Designing a minibinder against TtrD

The target is the Tat proofreading chaperone TtrD from Archaeoglobus fulgidus.

Target sequence: MTIGRAKVYATLSKIFYHLFYDEAIPKDCREIIEKFGEIDFNLRSVLVRELRGSVLIKDMPQSLAEVYESVMKDFYERYGFQASELHADHIAVELAFMSKLVEREISLAQQMKEEELYKIRAAQHRFIKAHLQPLVKNLPSAPLLNFVRDFVREDAKYLYSSLVGEKNEGADNN

Starting binder: MEISSIELAKKLIKPKDGMTEEEAMEKAVEQPEPTPAEQLILKIWALGPTASKELIEELFELVQ

Backbone model:
């Protein structure tokens, strides 16, 4: 079975949401991620609650840590969104935001709106590079967390290659 | 009742007040270039612990 990027991001977000509240992970969420290999999902909720950019990003200046959530809120607001229920820089919120951007990509691709498709892919790549990747590359070592780090790294590569290919197509010079 | 992963994502990240989901997604495609704040945050990451307090204050001013 081929699992789309939007479903992976949304499923991971839901897994972290349940772990945040010390709740059992739904069976369908486990099965979706287990398609990529055997994964131990056990994490203590106290750890999961600290999976935030302001906490994990290595060598973050203290003055930035104090305002980083506001930086994240500004980013979402420029894109028409606001975080709800959890801190704006929590991994579950960031993964949910990615799932929304990928859902829009799918819709735009179906409508054959190539310029908007480029722009939404660029938005995904910008968000990954500025916020999500700095967070996930500093995750503690654990099977679920290793999967997230690796998935985001590969998605960043995919998006970069896609954006370069589309840019070259538009230039028609090479 | 169990909610889907997509419905849960809508609870965690919602349209700004006064916007529909479609309106919010239109703003996402209107942002084709990095903002000054996005460029500055990437510079701060590259500098790491040596990033000055002035750069961080500049970022805060940009996101006001």
């Amino acid at each position: 079975m081929t699992i789309g990027r939007a479903k992976v991001y949304a499923t991971l977000s839901k897994i972290f949401y349940h772990l945040f509240y010390d709740e059992a992970i739904p069976k369908d969420c486990r099965e979706i991620i287990e398609k990529f290999g055997e994964i131990d999902f056990n994490l203590r909720s106290v750890l999961v609650r600290e999976l935030r950019g302001s906490v994990l990003i290595k060598d973050m200046p203290q003055s930035l840590a104090e305002v980083y959530e506001s930086v994240m809120k500004d980013f979402y607001e420029r894109y028409g969104f606001q975080a709800s229920e959890l801190h704006a820089d929590h991994i579950a919120v960031e993964l949910a935001f990615m799932s929304k951007l990928v859902e829009r990509e799918i819709s735009l691709a179906q409508q054959m709106k190539e310029e908007e498709l480029y722009k939404i892919r660029a938005a995904q790549h910008r968000f990954i590079k500025a916020h999500l990747q700095p967070l996930v590359k500093n995750l503690p070592s654990a099977p679920l967390l290793n999967f997230v780090r690796d998935f985001v790294r590969e998605d960043a590569k995919y998006l970069y290659s896609s954006l370069v290919g589309e840019k070259n197509e538009g230039a028609d010079n090479n | 009742m169990e909610i889907s992963s997509i419905e849960l994502a809508k609870k965690l990240i919602k349209p700004k007040d006064g916007m529909t989901e479609e309106e919010a997604m239109e703003k996402a495609v209107e942002q084709p270039e990095p903002t000054p704040a996005e460029q500055l945050i990437l510079k701060i990451w590259a500098l790491g612990p040596t990033a000055s307090k002035e750069l961080i204050e500049e970022l805060f001013e940009l996101v006001q």

All structures and binding outcomes here are computed, not measured, and may be mistaken.

The starting binder is the first reference, the design to beat. Its Met25 rests against target Phe81, Lys100 and Arg104. Is Met25 to Gln an upgrade or a downgrade for predicted binding? Neither; a sideways move. Glutamine still touches Phe81 and Arg104 and hydrogen-bonds to the Lys100 backbone, perhaps offsetting the loss of a greasy side chain. The reference stays.

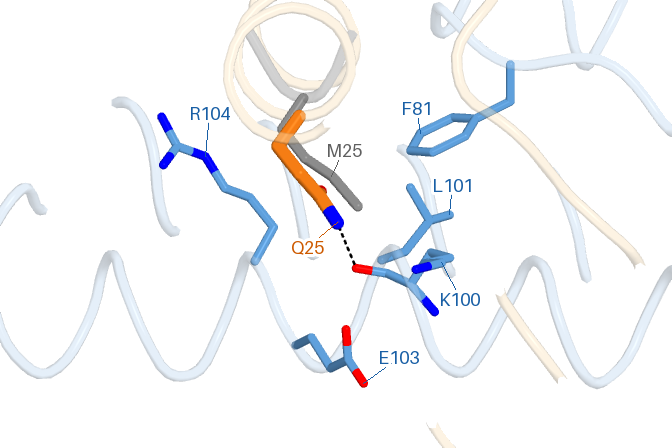
Met25 to Gln, with the old side chain gray, the new one orange, and target residues including Phe81, Lys100 and Arg104 blue. Only one of the repeated predictions is pictured each time, with dashes for its possible hydrogen bonds; the discussion ignores those that don't recur across predictions.

Binder Pro32, in a loop, only grazes target Lys119 and Arg126. Is the binder improved by Pro32 to Ala together with Met25 to Gln? It appears not; predicted binding is about the same. Gln25 behaves as before, while Ala32 meets Lys119 and hydrogen-bonds through its backbone to Arg126. These contacts seem to add little, and neither replacement is kept.

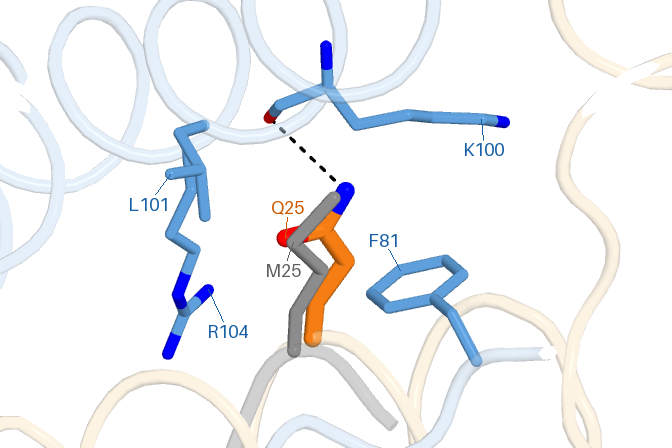
Met25 to Gln beside target Phe81, Lys100, Leu101 and Arg104.

The binder's loop residue Ile13 sits among target Tyr76, Phe81, Gln82, Ala96, Phe97 and Lys100. What happens to affinity when Ile13 to Phe is introduced? Predicted affinity falls. The ring reaches target Ala83 and Val93, but binder Ser5, Ala9 and Leu12 lose contacts. Extra bulk in this largely hydrophobic pocket may unseat the binder's first helix.

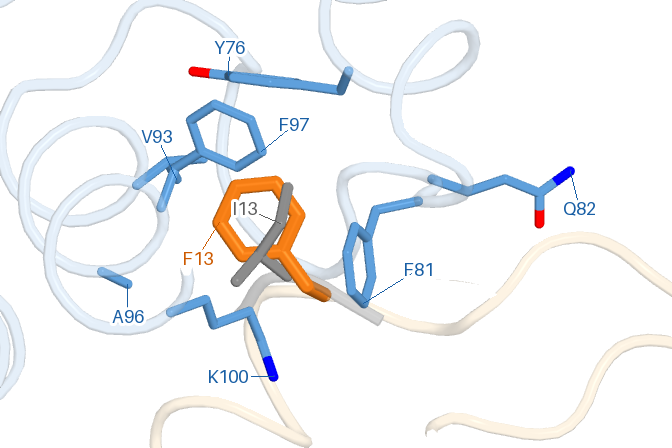
Ile13 to Phe among target Tyr76, Phe81, Val93 and Phe97.

Binder Lys16, in the same loop, touches target Glu77, Gly80 and Phe81. Does Lys16 to Ala strengthen, weaken or preserve binding? It preserves it, by the computed estimate. Alanine loses the packing but keeps a backbone hydrogen bond to Gly80, suggesting that the side chain matters little. The reference is unchanged.

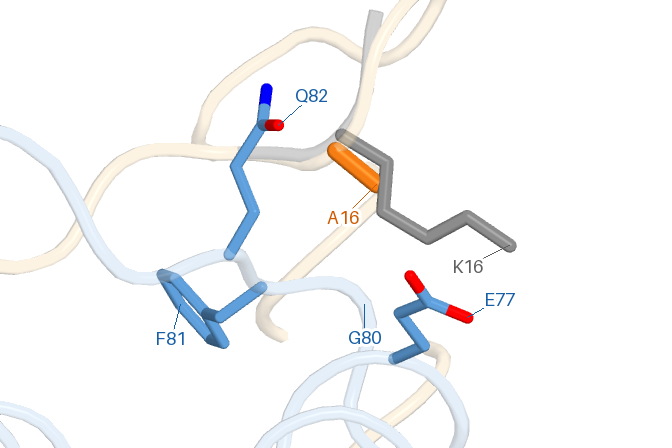
Lys16 to Ala near target Glu77, Gly80 and Phe81.

Ala9, in the binder's first helix, touches target Ala96. Is Ala9 to Phe deleterious to binding? No, it is predicted to be neutral. The ring adds contacts with target Ala10 and Lys100, while binder Ser5 loses its packing and binder Ile3 a hydrogen bond. Gains and losses may cancel, and alanine stays.

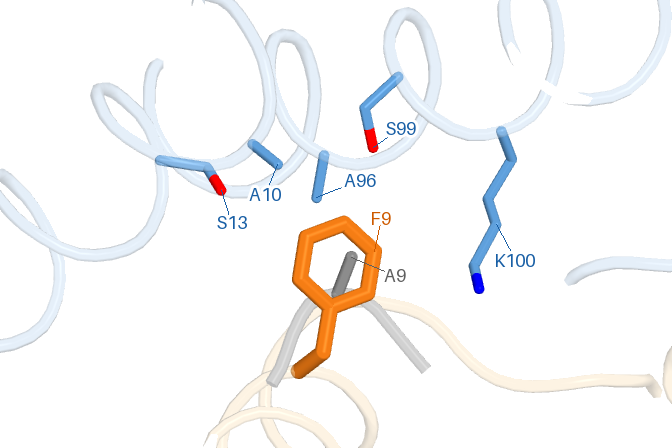
Ala9 to Phe beside target Ala10, Ala96 and Lys100.

Binder Lys11 forms a salt bridge with target Glu85, and Val63, in the binder's last helix, touches target Val71 and Asp74. Is Lys11 to Leu with Val63 to Arg an upgrade or a downgrade? A predicted downgrade. Arg63 pairs with Asp74 and hydrogen-bonds to target Ser70, but Leu11 cannot keep the bridge, and binder Leu59 leaves Val71. Either replacement could be responsible.

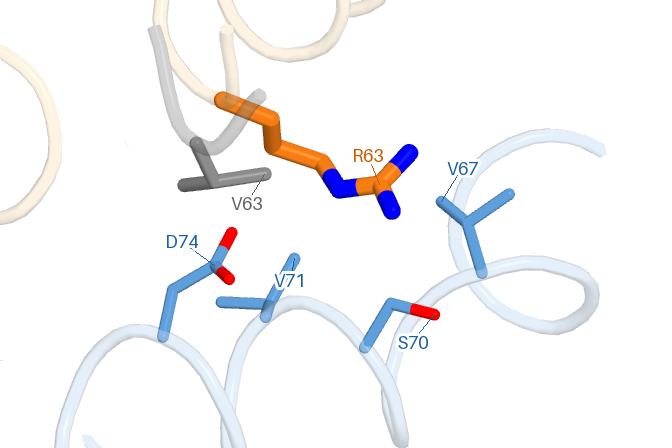
Val63 to Arg near target Ser70, Val71 and Asp74.

Binder Glu21 pairs with target Lys100, and binder Leu59 leans on target Val71. Is the binder improved by Glu21 to Asp with Leu59 to Ala? It appears not; predicted binding worsens. Aspartate keeps the salt bridge, whereas Ala59 no longer reaches Val71. Lost hydrophobic packing is a plausible cause, though the shorter acid could also contribute.

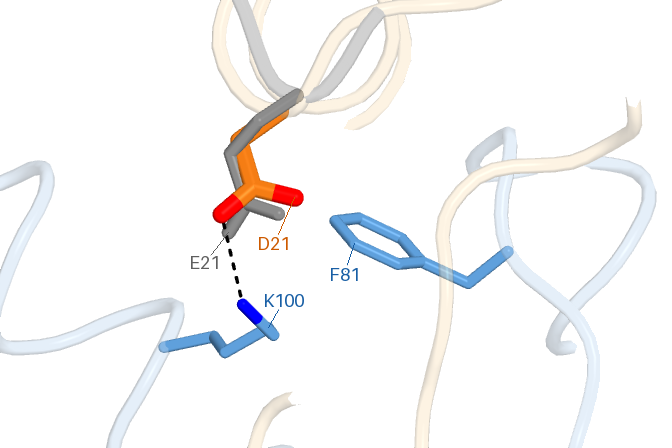
Glu21 to Asp beside target Phe81 and Lys100.

Binder Lys10 scarcely reaches target Lys100, and the binder's loop residue Met19 lies against target Gly80. What happens to affinity with Lys10 to Arg and Met19 to Leu? Modelled affinity holds steady. Arg10 sits near the likewise positive Lys100, and Leu19 still covers Gly80. Both replacements conserve side-chain character, which may explain the tie; neither is kept.

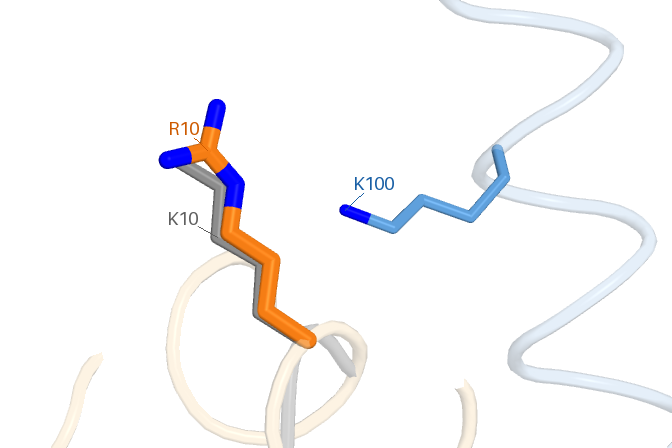
Lys10 to Arg near target Lys100.

Binder Lys14 touches target Ser84 and shares a backbone hydrogen bond with target Gln82. Ala28, in the binder's second helix, touches target Tyr79. Do Lys14 to Pro and Ala28 to Leu together strengthen, weaken or preserve binding? They strengthen it, by this prediction, and the variant becomes the reference.

Leu28 extends beyond Tyr79 to target Phe81, Phe97, Lys100, Leu101 and Arg104, plausibly filling hydrophobic space that alanine leaves empty. Pro14 keeps the backbone bond, rests against Gln82 and may stiffen the loop. Because the replacements arrive together, neither can claim the credit alone.

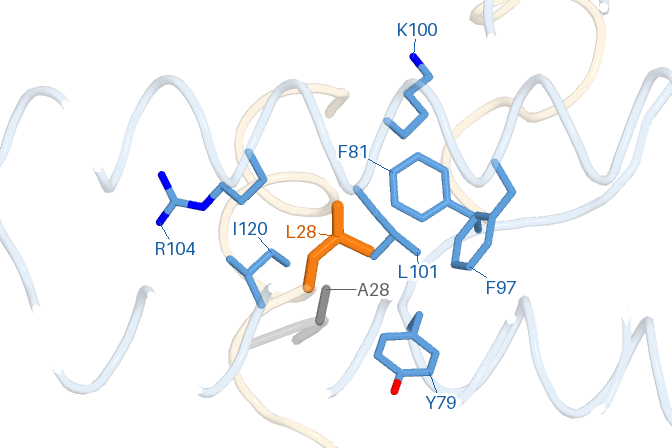
Ala28 to Leu among target Tyr79, Phe81, Phe97 and Leu101.

Binder Glu21 still pairs with target Lys100, and binder Phe60 touches target Val67. Is Glu21 to Phe with Phe60 to Asp deleterious to binding? No, the pair is computed to be neutral. Phe21 lies against Lys100, perhaps compensating for the salt bridge with packing, and Asp60 still touches Val67. The reference stays.

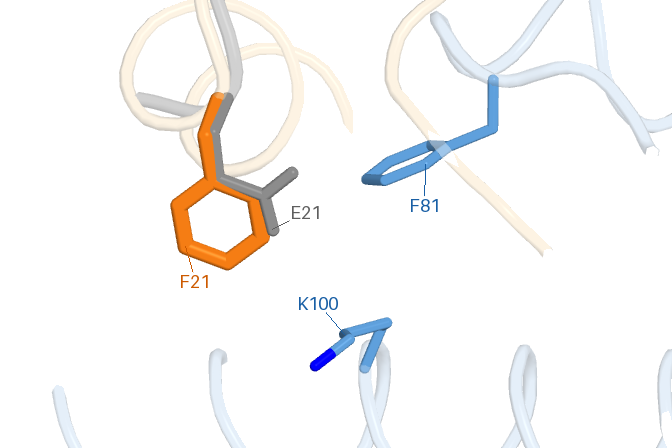
Glu21 to Phe beside target Phe81 and Lys100.

Trp45, in the binder's third helix, contacts target Ile57, Met60, Tyr68, Ala130 and Pro134, and hydrogen-bonds to the Ala130 backbone. Is Trp45 to Val an upgrade or a downgrade? Neither; the prediction is a sideways move. Valine retains only Pro134, so the contacts do not explain this tolerance. Tryptophan remains in the reference.

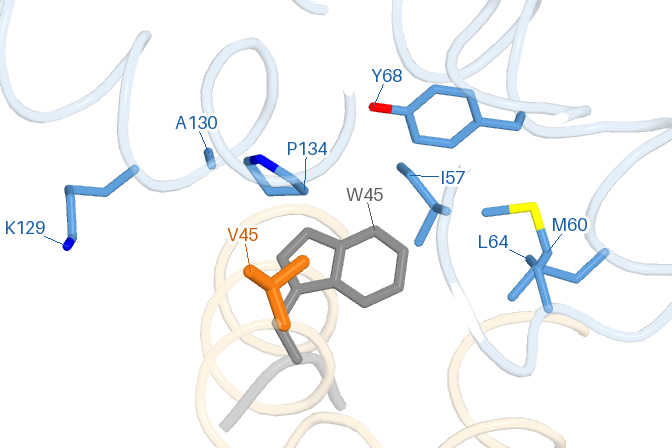
Trp45 to Val among target Ile57, Met60, Tyr68 and Pro134.

In the same helix, binder Glu38 touches target Phe75 and forms salt bridges with target Arg78 and Arg126. Is the binder improved by Glu38 to Asp? It appears so; predicted binding strengthens. Aspartate keeps Phe75 and the Arg78 bridge but now simply rests against Arg126, while binder Thr35 gains a hydrogen bond to Arg78. The shorter acid may seat this segment better around Arg78. This variant becomes the reference.

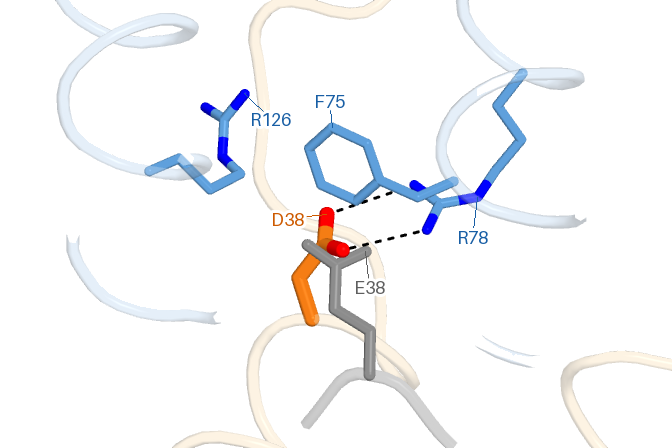
Glu38 to Asp beside target Phe75, Arg78 and Arg126.

Binder Ile13 still occupies the pocket lined by target Tyr76, Phe81 and Phe97. What happens to affinity when Ile13 to Leu is introduced? Computed affinity falls. Leucine gains target Ala83 and Val93 but leaves target Gln82, which also loses its hydrogen bond to binder Asp17. The two side chains are equal in size, so the pocket seems sensitive to where they branch.

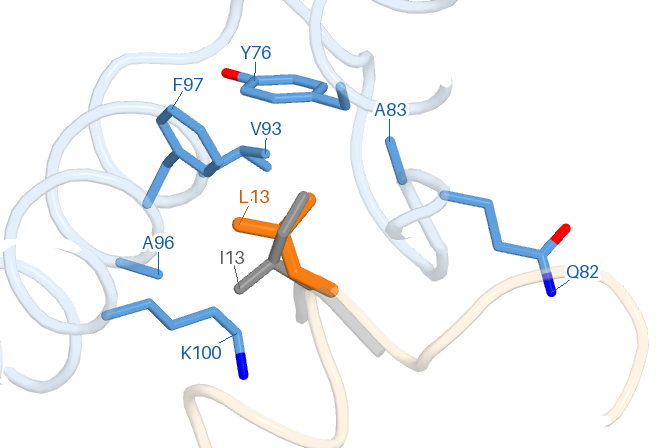
Ile13 to Leu among target Tyr76, Gln82, Ala83 and Phe97.

Ser5, early in the binder's first helix, touches target Ala10 and Lys14. Does Ser5 to Pro strengthen, weaken or preserve binding? It preserves it, by the modelled estimate. Proline keeps those contacts and adds target Thr11. It probably fits because a helix's first turn does not need the backbone amide hydrogen that proline lacks. Serine stays.

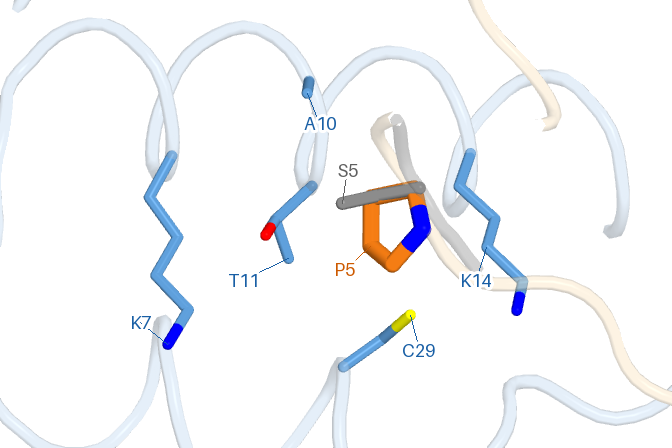
Ser5 to Pro near target Ala10, Thr11 and Lys14.

Next to the pocket-filling Ile13, binder Leu12 touches target Tyr17, Leu86 and Ala92 and shares a backbone hydrogen bond with target Ser84. Is Leu12 to Ile with Ile13 to Leu deleterious to binding? Yes, it is predicted to be. Ile12 shifts to target Val93 and Ala96, keeping Tyr17 but losing the Ser84 bond, and Leu13 again reaches target Ala83. Leu13 is unfavorable alone, so the part played by Ile12 is uncertain.

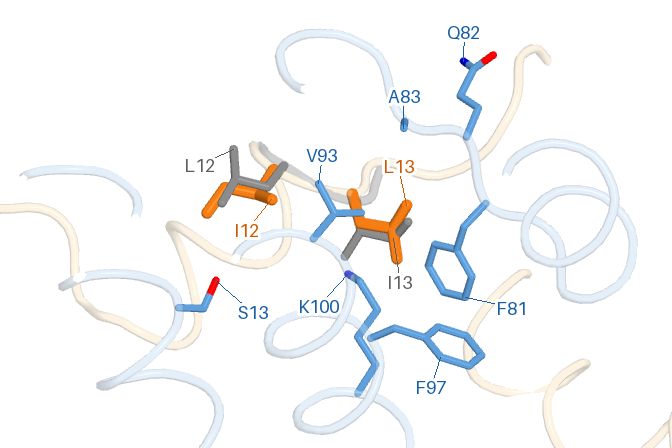
Leu12 to Ile and Ile13 to Leu near target Phe81, Ala83, Val93 and Phe97.

Binder Pro14 lies against target Gln82 and Ser84, and binder Met25 now touches target Lys100, Glu103 and Arg104. Is Pro14 to Lys with Met25 to Phe an upgrade or a downgrade? A downgrade in predicted binding. Phe25 reaches target Phe81, Leu101 and Ile120, while binder Leu28 loses Phe81 and Arg104. Lys14 keeps the backbone bond to Gln82 but not the packing. The ring may compete with Leu28, the loop may loosen without proline, or both.

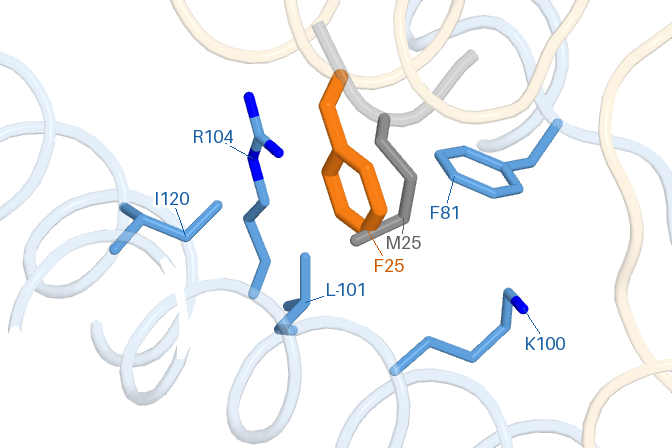
Met25 to Phe near target Phe81, Leu101, Arg104 and Ile120, with the old binder laid onto the new pose.

The reference has Ile13 in the target's aromatic pocket and Met25 against target Lys100, Glu103 and Arg104. What happens to affinity with both Ile13 to Phe and Met25 to Gln? Predicted affinity falls sharply. Phe13 adds target Val93, Gln25 keeps only a backbone hydrogen bond to Arg104, and binder Leu28 loses target Phe97. Crowding in the pocket and thinner packing beside it may compound each other, although Gln25 alone is neutral in the starting binder.

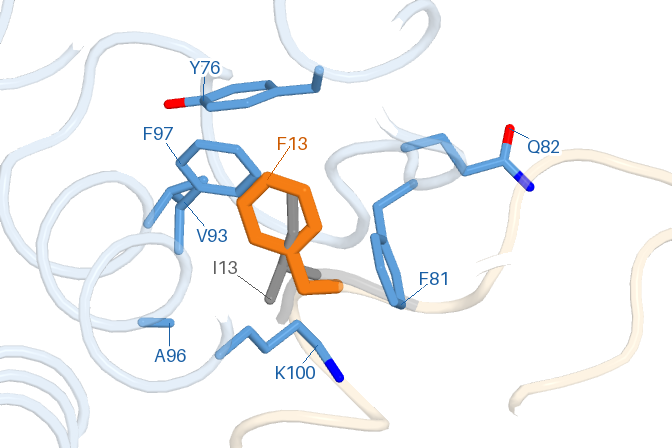
Ile13 to Phe among target Tyr76, Phe81, Val93 and Phe97.

Lys27, in the binder's second helix, touches target Tyr79 and Gly80. Does Lys27 to Val strengthen, weaken or preserve binding? It preserves it, by this prediction. Valine makes the same contacts, suggesting that neither length nor charge is needed here. The reference stays.

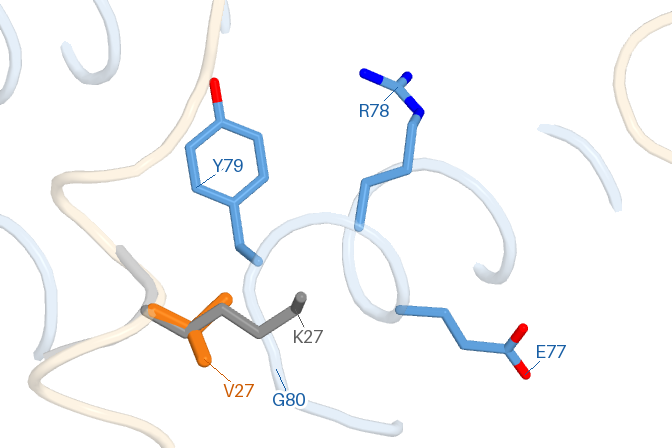
Lys27 to Val beside target Tyr79 and Gly80.

The best design overall carries Lys14 to Pro, Ala28 to Leu and Glu38 to Asp. It is predicted to bind far better than the starting binder, with a confidently modelled interface.

Final binder: MEISSIELAKKLIPPKDGMTEEEAMEKLVEQPEPTPADQLILKIWALGPTASKELIEELFELVQ

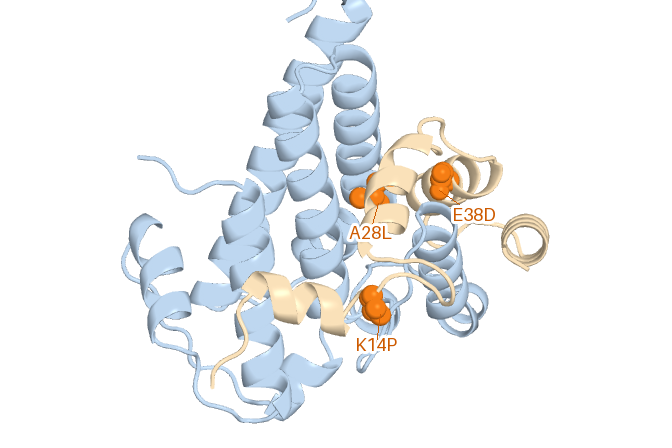
The final complex, with the target pale blue, the binder pale orange, and side chains that differ from the start as orange spheres.

The predictions favor a binder that closely fits the hydrophobic surface around target Tyr76, Tyr79, Phe81 and Phe97. That means isoleucine at binder position 13, and leucine at 28 together with proline at 14. Backbone hydrogen bonds from binder positions 12, 14 and 16 to target Ser84, Gln82 and Gly80 appear to hold this stretch in place. Beside target Arg78, the short acid aspartate is preferred to glutamate at binder position 38.

The predictions disfavor phenylalanine or leucine at binder position 13. With less certainty, since the evidence comes from paired replacements, they also argue against giving up binder Lys11, Leu12 or Leu59, or placing a ring at position 25 beside Leu28. Binder positions 5, 9, 16, 27 and even 45 tolerate the replacements tried without benefiting, so a longer list of contacts is no assurance of better predicted binding.